The target is a Knr4/Smi1-like domain-containing protein from Bacillota.

Target sequence: MSLETYHQAKQTILNNKEKGFFVGPRPIELITLAEEKLGLKFTGSYLDFLKSFGAGNFGAQEIFGIINGDFENSSVPDAIWYTLTERKEIDLPHNLLVIYDTGSDEFYCLDFSQQDEHNEPPVVSFVPGIDNDKQQYEIIAKDFGDFLLNLVNQEI

Starting minibinder sequence: MKRYDGMSLEELIEELEGVENLNEMRRLVRQILIVKGVDKRKAKLASIKLGWEYAEKGIKDRDEALKLAIEKIDEVVKELQ

Co-folded model of the target and the binder:
Amino acid sequence: MSLETYHQAKQTILNNKEKGFFVGPRPIELITLAEEKLGLKFTGSYLDFLKSFGAGNFGAQEIFGIINGDFENSSVPDAIWYTLTERKEIDLPHNLLVIYDTGSDEFYCLDFSQQDEHNEPPVVSFVPGIDNDKQQYEIIAKDFGDFLLNLVNQEI
Amino acid sequence: MKRYDGMSLEELIEELEGVENLNEMRRLVRQILIVKGVDKRKAKLASIKLGWEYAEKGIKDRDEALKLAIEKIDEVVKELQ
């Protein structure tokens, strides 16, 4: 089900290439370096996103991923850089990977502490203006596939 | 990462004039547009297009980038009116 919705989102991007700007497929070696740096294991839909698109935008929807191996001297839409920066500045929990900035009072993360039976983490919200012990971690989407499909559908 | 939510227009302009990082510059452009009444989706798109423009033109100088950022703000605000 989640893999099916991810494939729908992927096809939507591929069928509307004029709306997208992505850095392109990331080699497995670079993905492995990112996993080691963060202490996370990328699987399922998000792994395929990194292997297929890397990071970038579809219309006004900017999805964070992997740019290059200089994770400390990077910027948006580098998910690794963003996550490491928030770990340092606001003590972001290490089970979270930041994949989307709403541009307002929250950003959205994959939560690797709640992976489903297919190793698909949900997308949760984090509000940097609130103490970590008061975070609700509201579920924004049950997984990356549902999240991405919702985003790309807003742009067609 | 610096949060710009809640900053006044005057504060955001001051931040824009002082920022060195071009990607932070485009985030400030987005926020300034929002405070000026531009729809969030349109402001996000303007920020993305500014970043693409920096890359296409090979902009590396901060002052050149600022000039383009100001031009983008003016362009989008005029379209609103």

All structures and outcomes here are model predictions, not experimental results.

Here's my read on R3Y+I48H: probably a large loss in predicted affinity relative to the starting design, our incumbent. The binder's loop residue Arg3 rests against target Pro128, and its Ile48, in helix 3, against target Asn57 and Ala60. The candidate has no reliable pose, so we cannot tell which aromatic replacement does the damage.

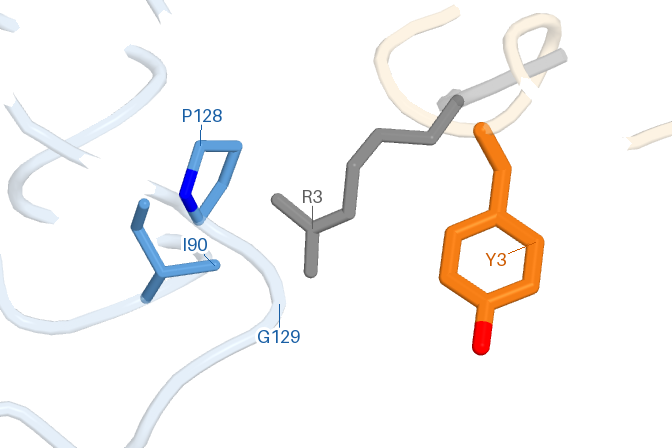
R3Y overlaid on the incumbent's pose, with the old side chain gray, the new one orange, and target Ile90, Pro128 and Gly129 blue. Here and below, any dashes link polar atoms that lie close in one sampled model; the text follows the consensus of the predictions, so the two can differ.

One would expect R41H+I48E to bind far more weakly than the incumbent. Binder Arg41, in helix 3, forms a salt bridge with target Glu155, which a shorter, mostly neutral histidine is unlikely to preserve. Glutamate meanwhile puts charge where Ile48 offers nonpolar packing. Both explanations are inferences, since no dependable complex emerges.

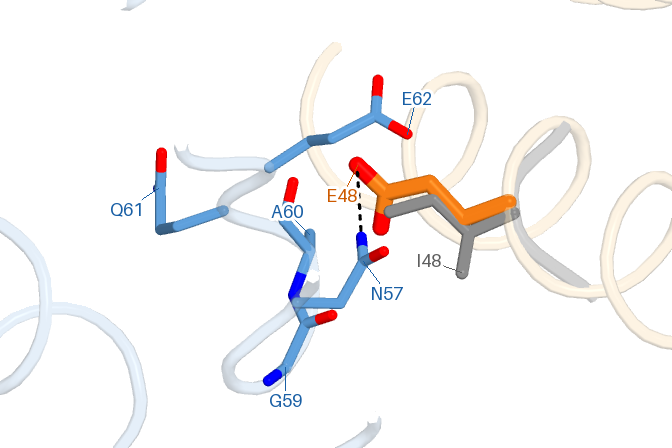
I48E beside target Asn57, Ala60 and Glu62.

For K44M+D74E, the prediction is that binding holds about level, and the incumbent stays. Binder Lys44, in helix 3, hydrogen bonds to target Tyr100 and the backbone of Thr102. Methionine gives up those bonds but leans on target Ala60, perhaps an even trade. Binder position 74, in helix 4, makes no lasting contact with either side chain.

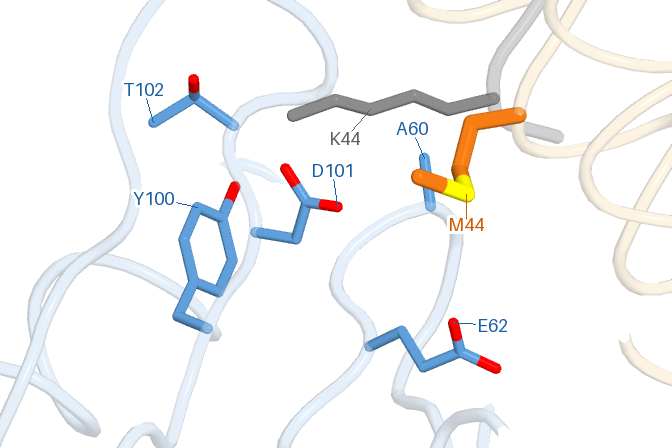
K44M among target Ala60, Tyr100 and Thr102.

Against the incumbent, R3I+W52V is predicted to make a poorer binder. Binder Trp52, in helix 3, lies against target Phe21, and valine probably cannot replace that broad aromatic surface. However, the binder's Arg3 changes too, and the candidate's placement is too uncertain to separate the effects.

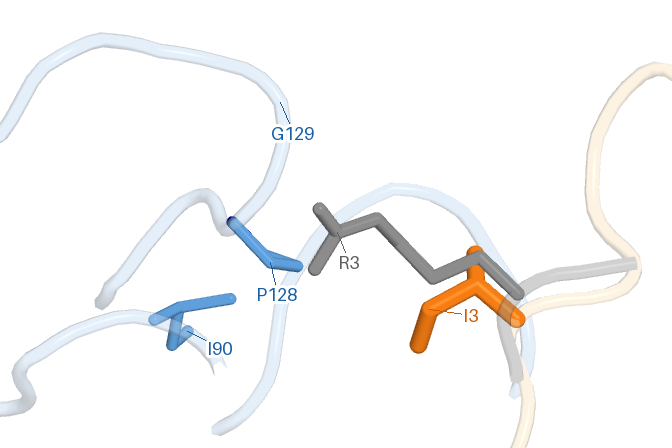
R3I overlaid on the incumbent's pose, near target Ile90, Pro128 and Gly129.

Should the binder carry R3L+I48L, its affinity is expected to fall. Its Leu3 still meets target Pro128 and adds Asp105, while its Leu48 keeps target Asn57 but exchanges Ala60 for Glu62. Among other shifts, binder Met1 loses target Trp81 and a backbone hydrogen bond to Glu89. Leucine and isoleucine differ only in branching, so shape may matter at position 48.

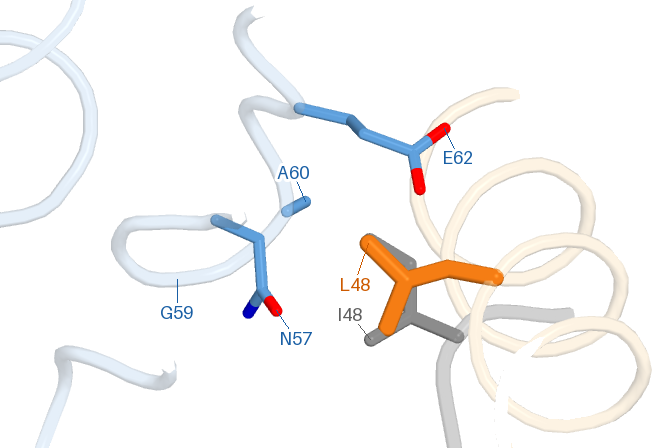
I48L beside target Asn57, Ala60 and Glu62.

My read on D5I+R41M is a probable loss in predicted affinity. In the binder's opening loop, Asp5 hydrogen bonds to the backbone of target Asp105, whereas isoleucine offers only packing. Binder Met41 merely grazes the target and cannot pair with its Glu155. Losing these polar interactions plausibly explains the decline.

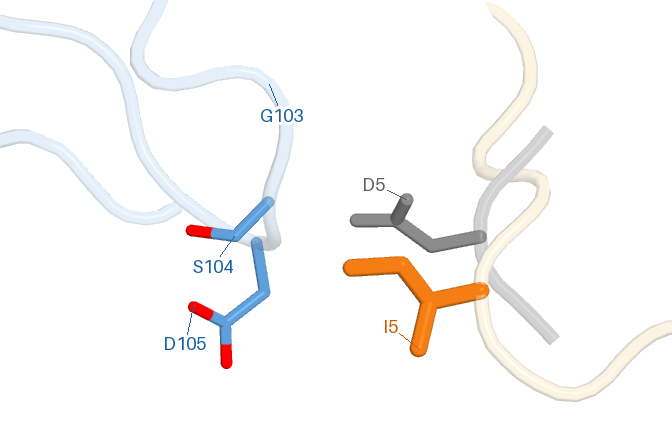
D5I beside target Gly103, Ser104 and Asp105.

One would expect R3L+K40Y to bind about as tightly as the incumbent, which keeps its place. The pose shifts, with binder Leu3 meeting target Asp105 and Gly129. In helix 3, binder Lys40 only skims target Ser104, but tyrosine hydrogen bonds to the target's Thr102 backbone. Tolerance of R3L here casts suspicion on I48L in the earlier pairing, though the tyrosine may be compensating.

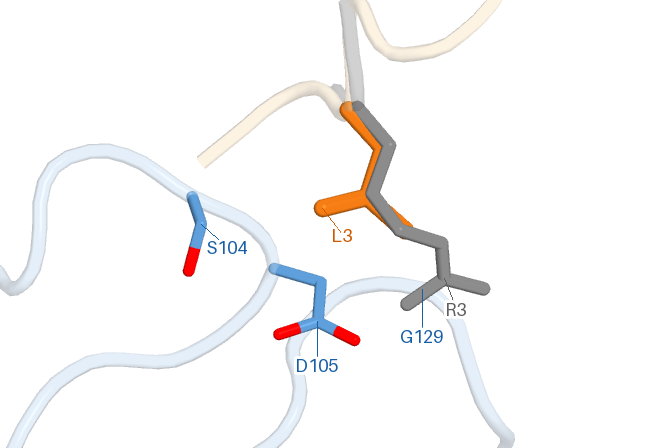
R3L near target Ser104, Asp105 and Gly129, with the old binder overlaid on the new pose.

For E24A+K44R, the prediction is that binding improves greatly. Binder Arg44 keeps the hydrogen bond to target Tyr100 and switches backbone partners from Thr102 to Ala60. In helix 2, E24A removes a side chain that hardly reaches target Trp81. Binder Asn23 and Arg30 gain contacts with target Val76 and Gly103, respectively, while binder Arg27 loses its salt bridge to target Asp101. Arginine's reach may help, as may shedding negative charge near an acidic surface, but neither is isolated. Both mutations enter the new incumbent.

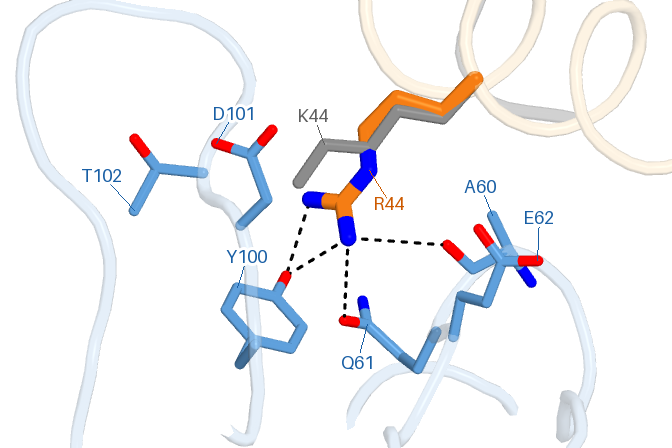
K44R among target Ala60, Tyr100 and Thr102.

Against this incumbent, Q31F+A46V is predicted to give a poorer binder. Binder position 31, in helix 2, only brushes target Gly103 before and after, and position 46, in helix 3, has no stable target partner. The effect may be indirect: the newly gained packing on target Val76 and Gly103 disappears, although binder Arg27 recovers its salt bridge.

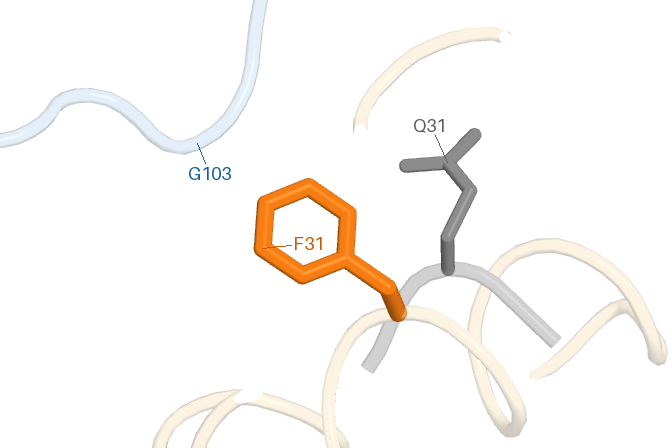
Q31F near target Gly103.

Should the binder carry D5Y+I48E, its computed affinity drops sharply. Its Tyr5 lies against target Ser104 and Asp105. Its Glu48 loses the contact with target Ala60 and sits close to target Glu62. Repulsion between these carboxylates is a likely cost, which new salt bridges elsewhere apparently fail to offset.

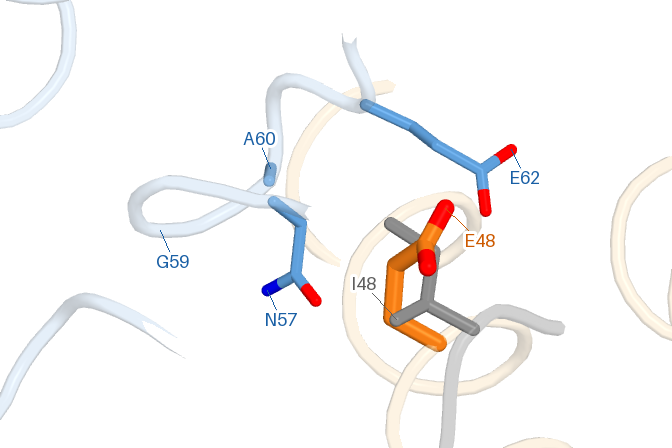
I48E beside target Asn57, Ala60 and Glu62.

Here's my read on M1K+R26H: probably a large loss in modelled affinity. Binder Met1 nestles against target Trp81, Tyr82 and Thr85 and makes backbone hydrogen bonds to Glu86 and Glu89, whereas lysine only contacts Glu89. In helix 2, binder Arg26 pairs with target Glu62, while histidine rests on target Val76 instead. Hydrophobic packing and a salt bridge vanish together, so either could be responsible.

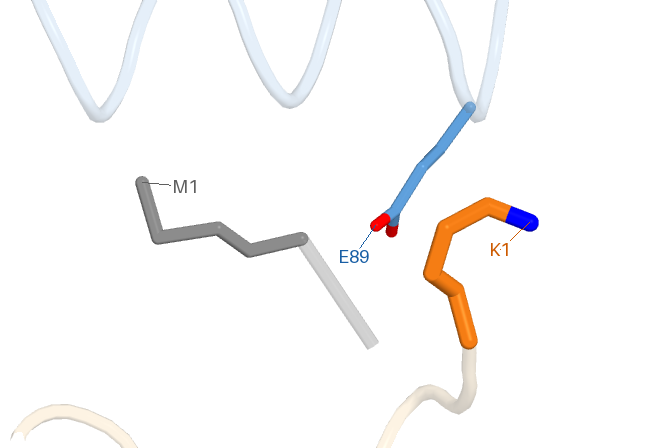
M1K near target Glu89, with the old binder overlaid on the new pose.

One would expect I13L+N23A to bind more tightly than the incumbent. In helix 2, binder Asn23 touches target Val76, whereas alanine settles against target Trp81, and binder Arg27 regains its salt bridge to target Asp101. A small methyl group may suit that aromatic neighbor. Binder position 13, in helix 1, has no persistent target contact, though an internal contribution is possible. Both mutations are carried forward.

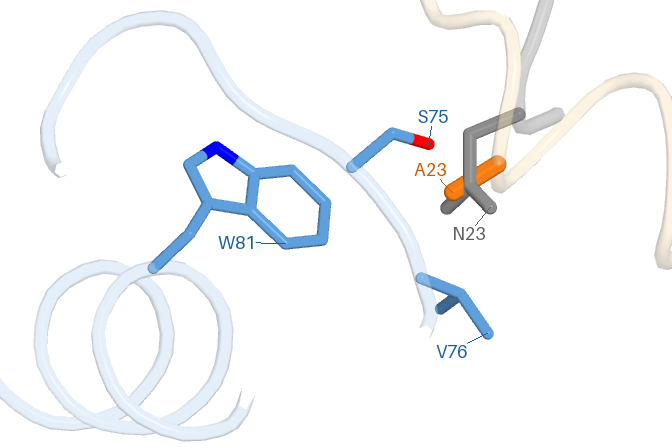
N23A beside target Ser75, Val76 and Trp81.

With R41V+I48R, predicted binding worsens greatly. Valine cannot reproduce binder Arg41's salt bridge to target Glu155, and arginine brings length and charge to the binder's Ile48 packing site. Nearby target Glu62 might seem an inviting partner, but there is no trustworthy pose to support such a pairing.

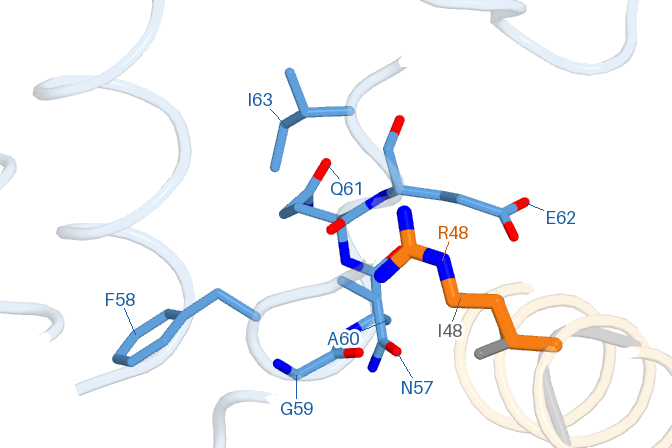
I48R overlaid on the incumbent's pose, near target Asn57, Ala60 and Glu62.

Against the incumbent, D5E+A23F is predicted to leave a weaker binder. Binder Glu5 keeps the charge but loses the hydrogen bond to the target's Asp105 backbone, suggesting that length matters. Binder Phe23 adds target Val76 and Tyr82 to the Trp81 contact. Either that bulk fits awkwardly or its benefit is outweighed by the loop change.

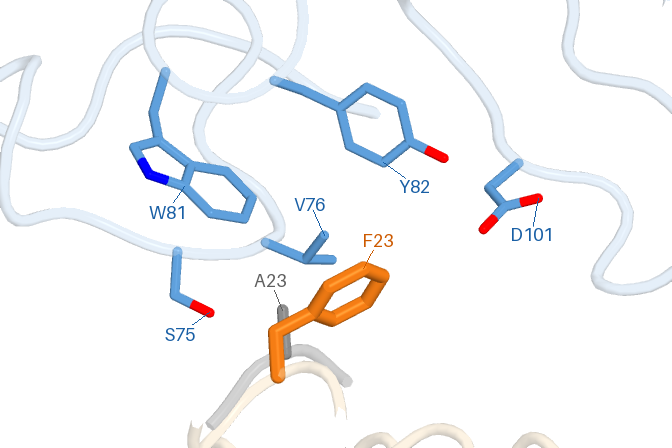
A23F among target Val76, Trp81 and Tyr82.

Should the binder carry R3Q+R26L, its affinity is expected to fall steeply. Its Arg3 now hydrogen bonds to the backbone of target Ser104, whereas glutamine simply rests on target Pro128. Binder Leu26 forfeits both the salt bridge to target Glu62 and a hydrogen bond to the Val76 backbone, interactions a hydrocarbon side chain cannot supply.

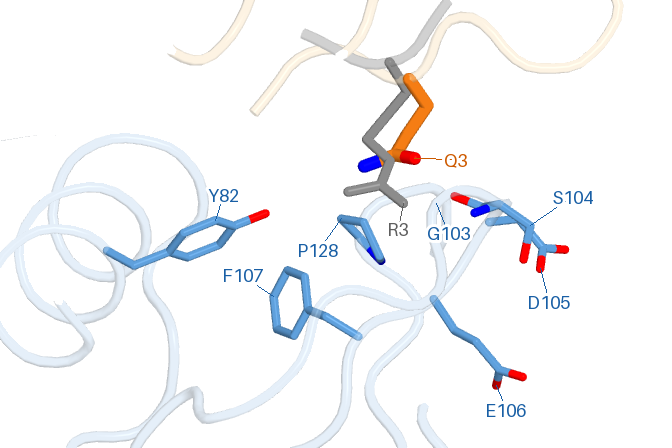
R3Q near target Ser104, Asp105 and Pro128.

My read on R41F+W52Y is probably a large loss in predicted affinity. The incumbent's Trp52 contacts target Phe21 and Phe22 and hydrogen bonds to Asn57, a span the smaller tyrosine may not cover. Phenylalanine at binder position 41 removes the charge facing target Glu155. With no convincing pose, the blame remains unassigned.

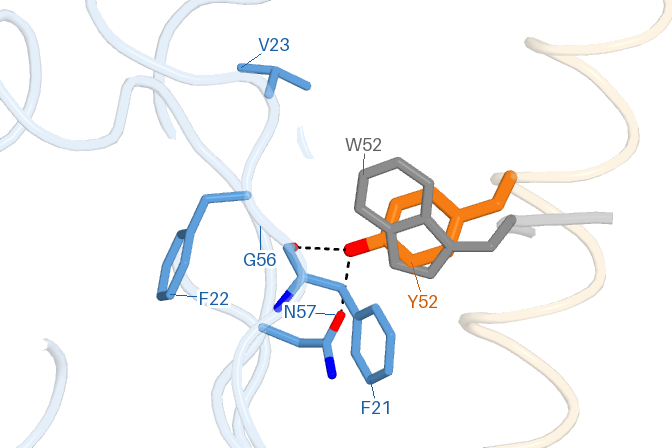
W52Y beside target Phe21, Phe22 and Asn57.

One would expect A23L+R26N to bind much more weakly than the incumbent. Binder Leu23, like phenylalanine before it, spreads across target Val76, Trp81 and Tyr82. Binder Asn26, however, holds no steady contact, and binder Arg44 loses its hydrogen bond to target Ala60. Extra packing seems a poor substitute for the missing polar links.

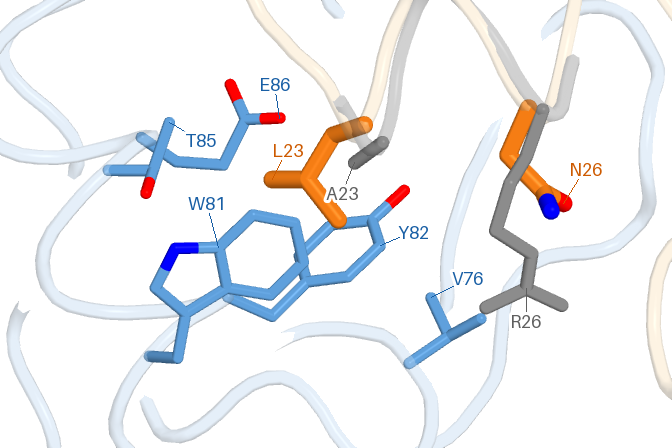
A23L+R26N near target Val76, Trp81 and Tyr82, with the old binder overlaid on the new pose.

For R26P+R44K, modelled binding worsens sharply. Binder Pro26 loses the links to target Glu62 and Val76 and may also distort helix 2. Restoring binder Lys44 trades the hydrogen bond to target Ala60 for one to Tyr100. Because proline comes with it, this reversal cannot tell us what Arg44 alone is worth.

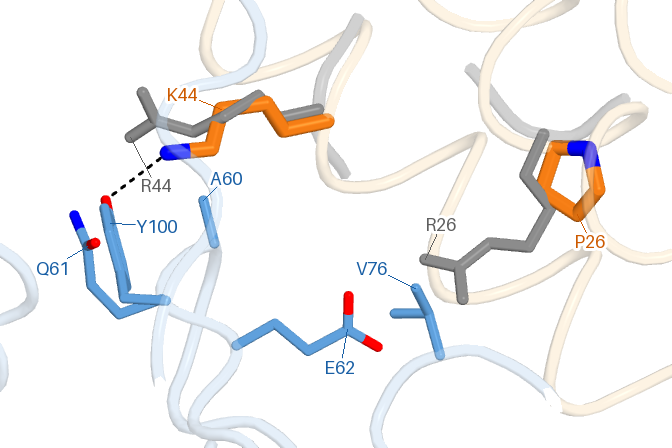
R26P+R44K near target Ala60, Glu62, Val76 and Tyr100.

Against the incumbent, R26M+I48Q is predicted to make a far poorer binder. Methionine removes the charge paired with target Glu62, while glutamine puts a polar amide where binder Ile48 fits against target Asn57, Ala60 and Glu62. Both are plausible costs, though the candidate cannot be placed with confidence.

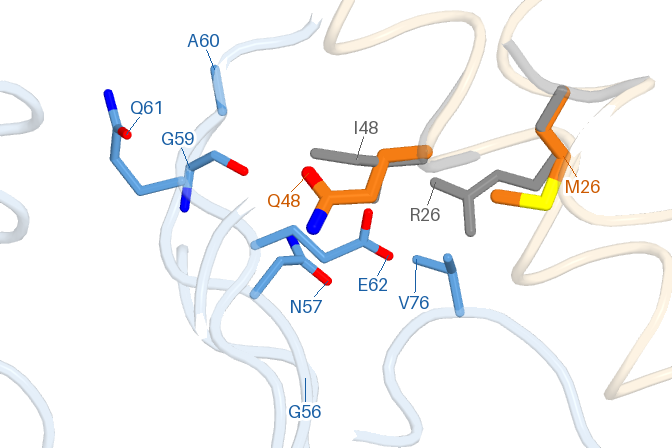
R26M+I48Q overlaid on the incumbent's pose, near target Asn57, Ala60, Glu62 and Val76.

The best design overall carries I13L+N23A+E24A+K44R. It has a confidently modelled interface and is predicted to bind far better than the start.

Final sequence: MKRYDGMSLEELLEELEGVENLAAMRRLVRQILIVKGVDKRKARLASIKLGWEYAEKGIKDRDEALKLAIEKIDEVVKELQ

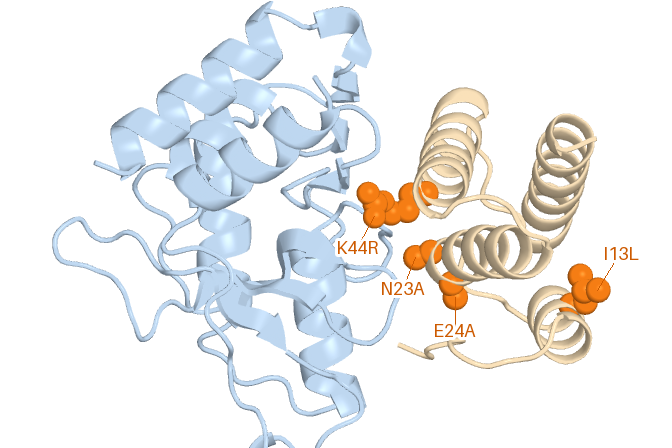
The final complex, with the target pale blue, the binder pale orange and the side chains that differ from the start as orange spheres.

The predictions favor a binder that meets this target's acidic residues with arginines: Arg26 for target Glu62, Arg27 for Asp101 and Arg41 for Glu155. Every candidate replacing Arg26 fares far worse, although mutations always come in pairs, so individual preferences remain inferences. Binder Arg3, Asp5, Arg30 and Arg44 add hydrogen bonds to the target's backbone. Aspartate appears preferred at position 5, while position 3 can accept leucine in at least one setting.

For packing, the predictions favor binder Met1 against target Trp81 and Tyr82, binder Leu45 and Ile48 around target Ala60, and binder Trp52 against target Phe21 and Phe22. They also favor Arg44 together with Ala24, and a small Ala23 together with Leu13. They argue against charged or polar side chains at binder position 48, smaller ones at 52, and giving up the salt bridges at 26 and 41, even when hydrophobic contact grows elsewhere.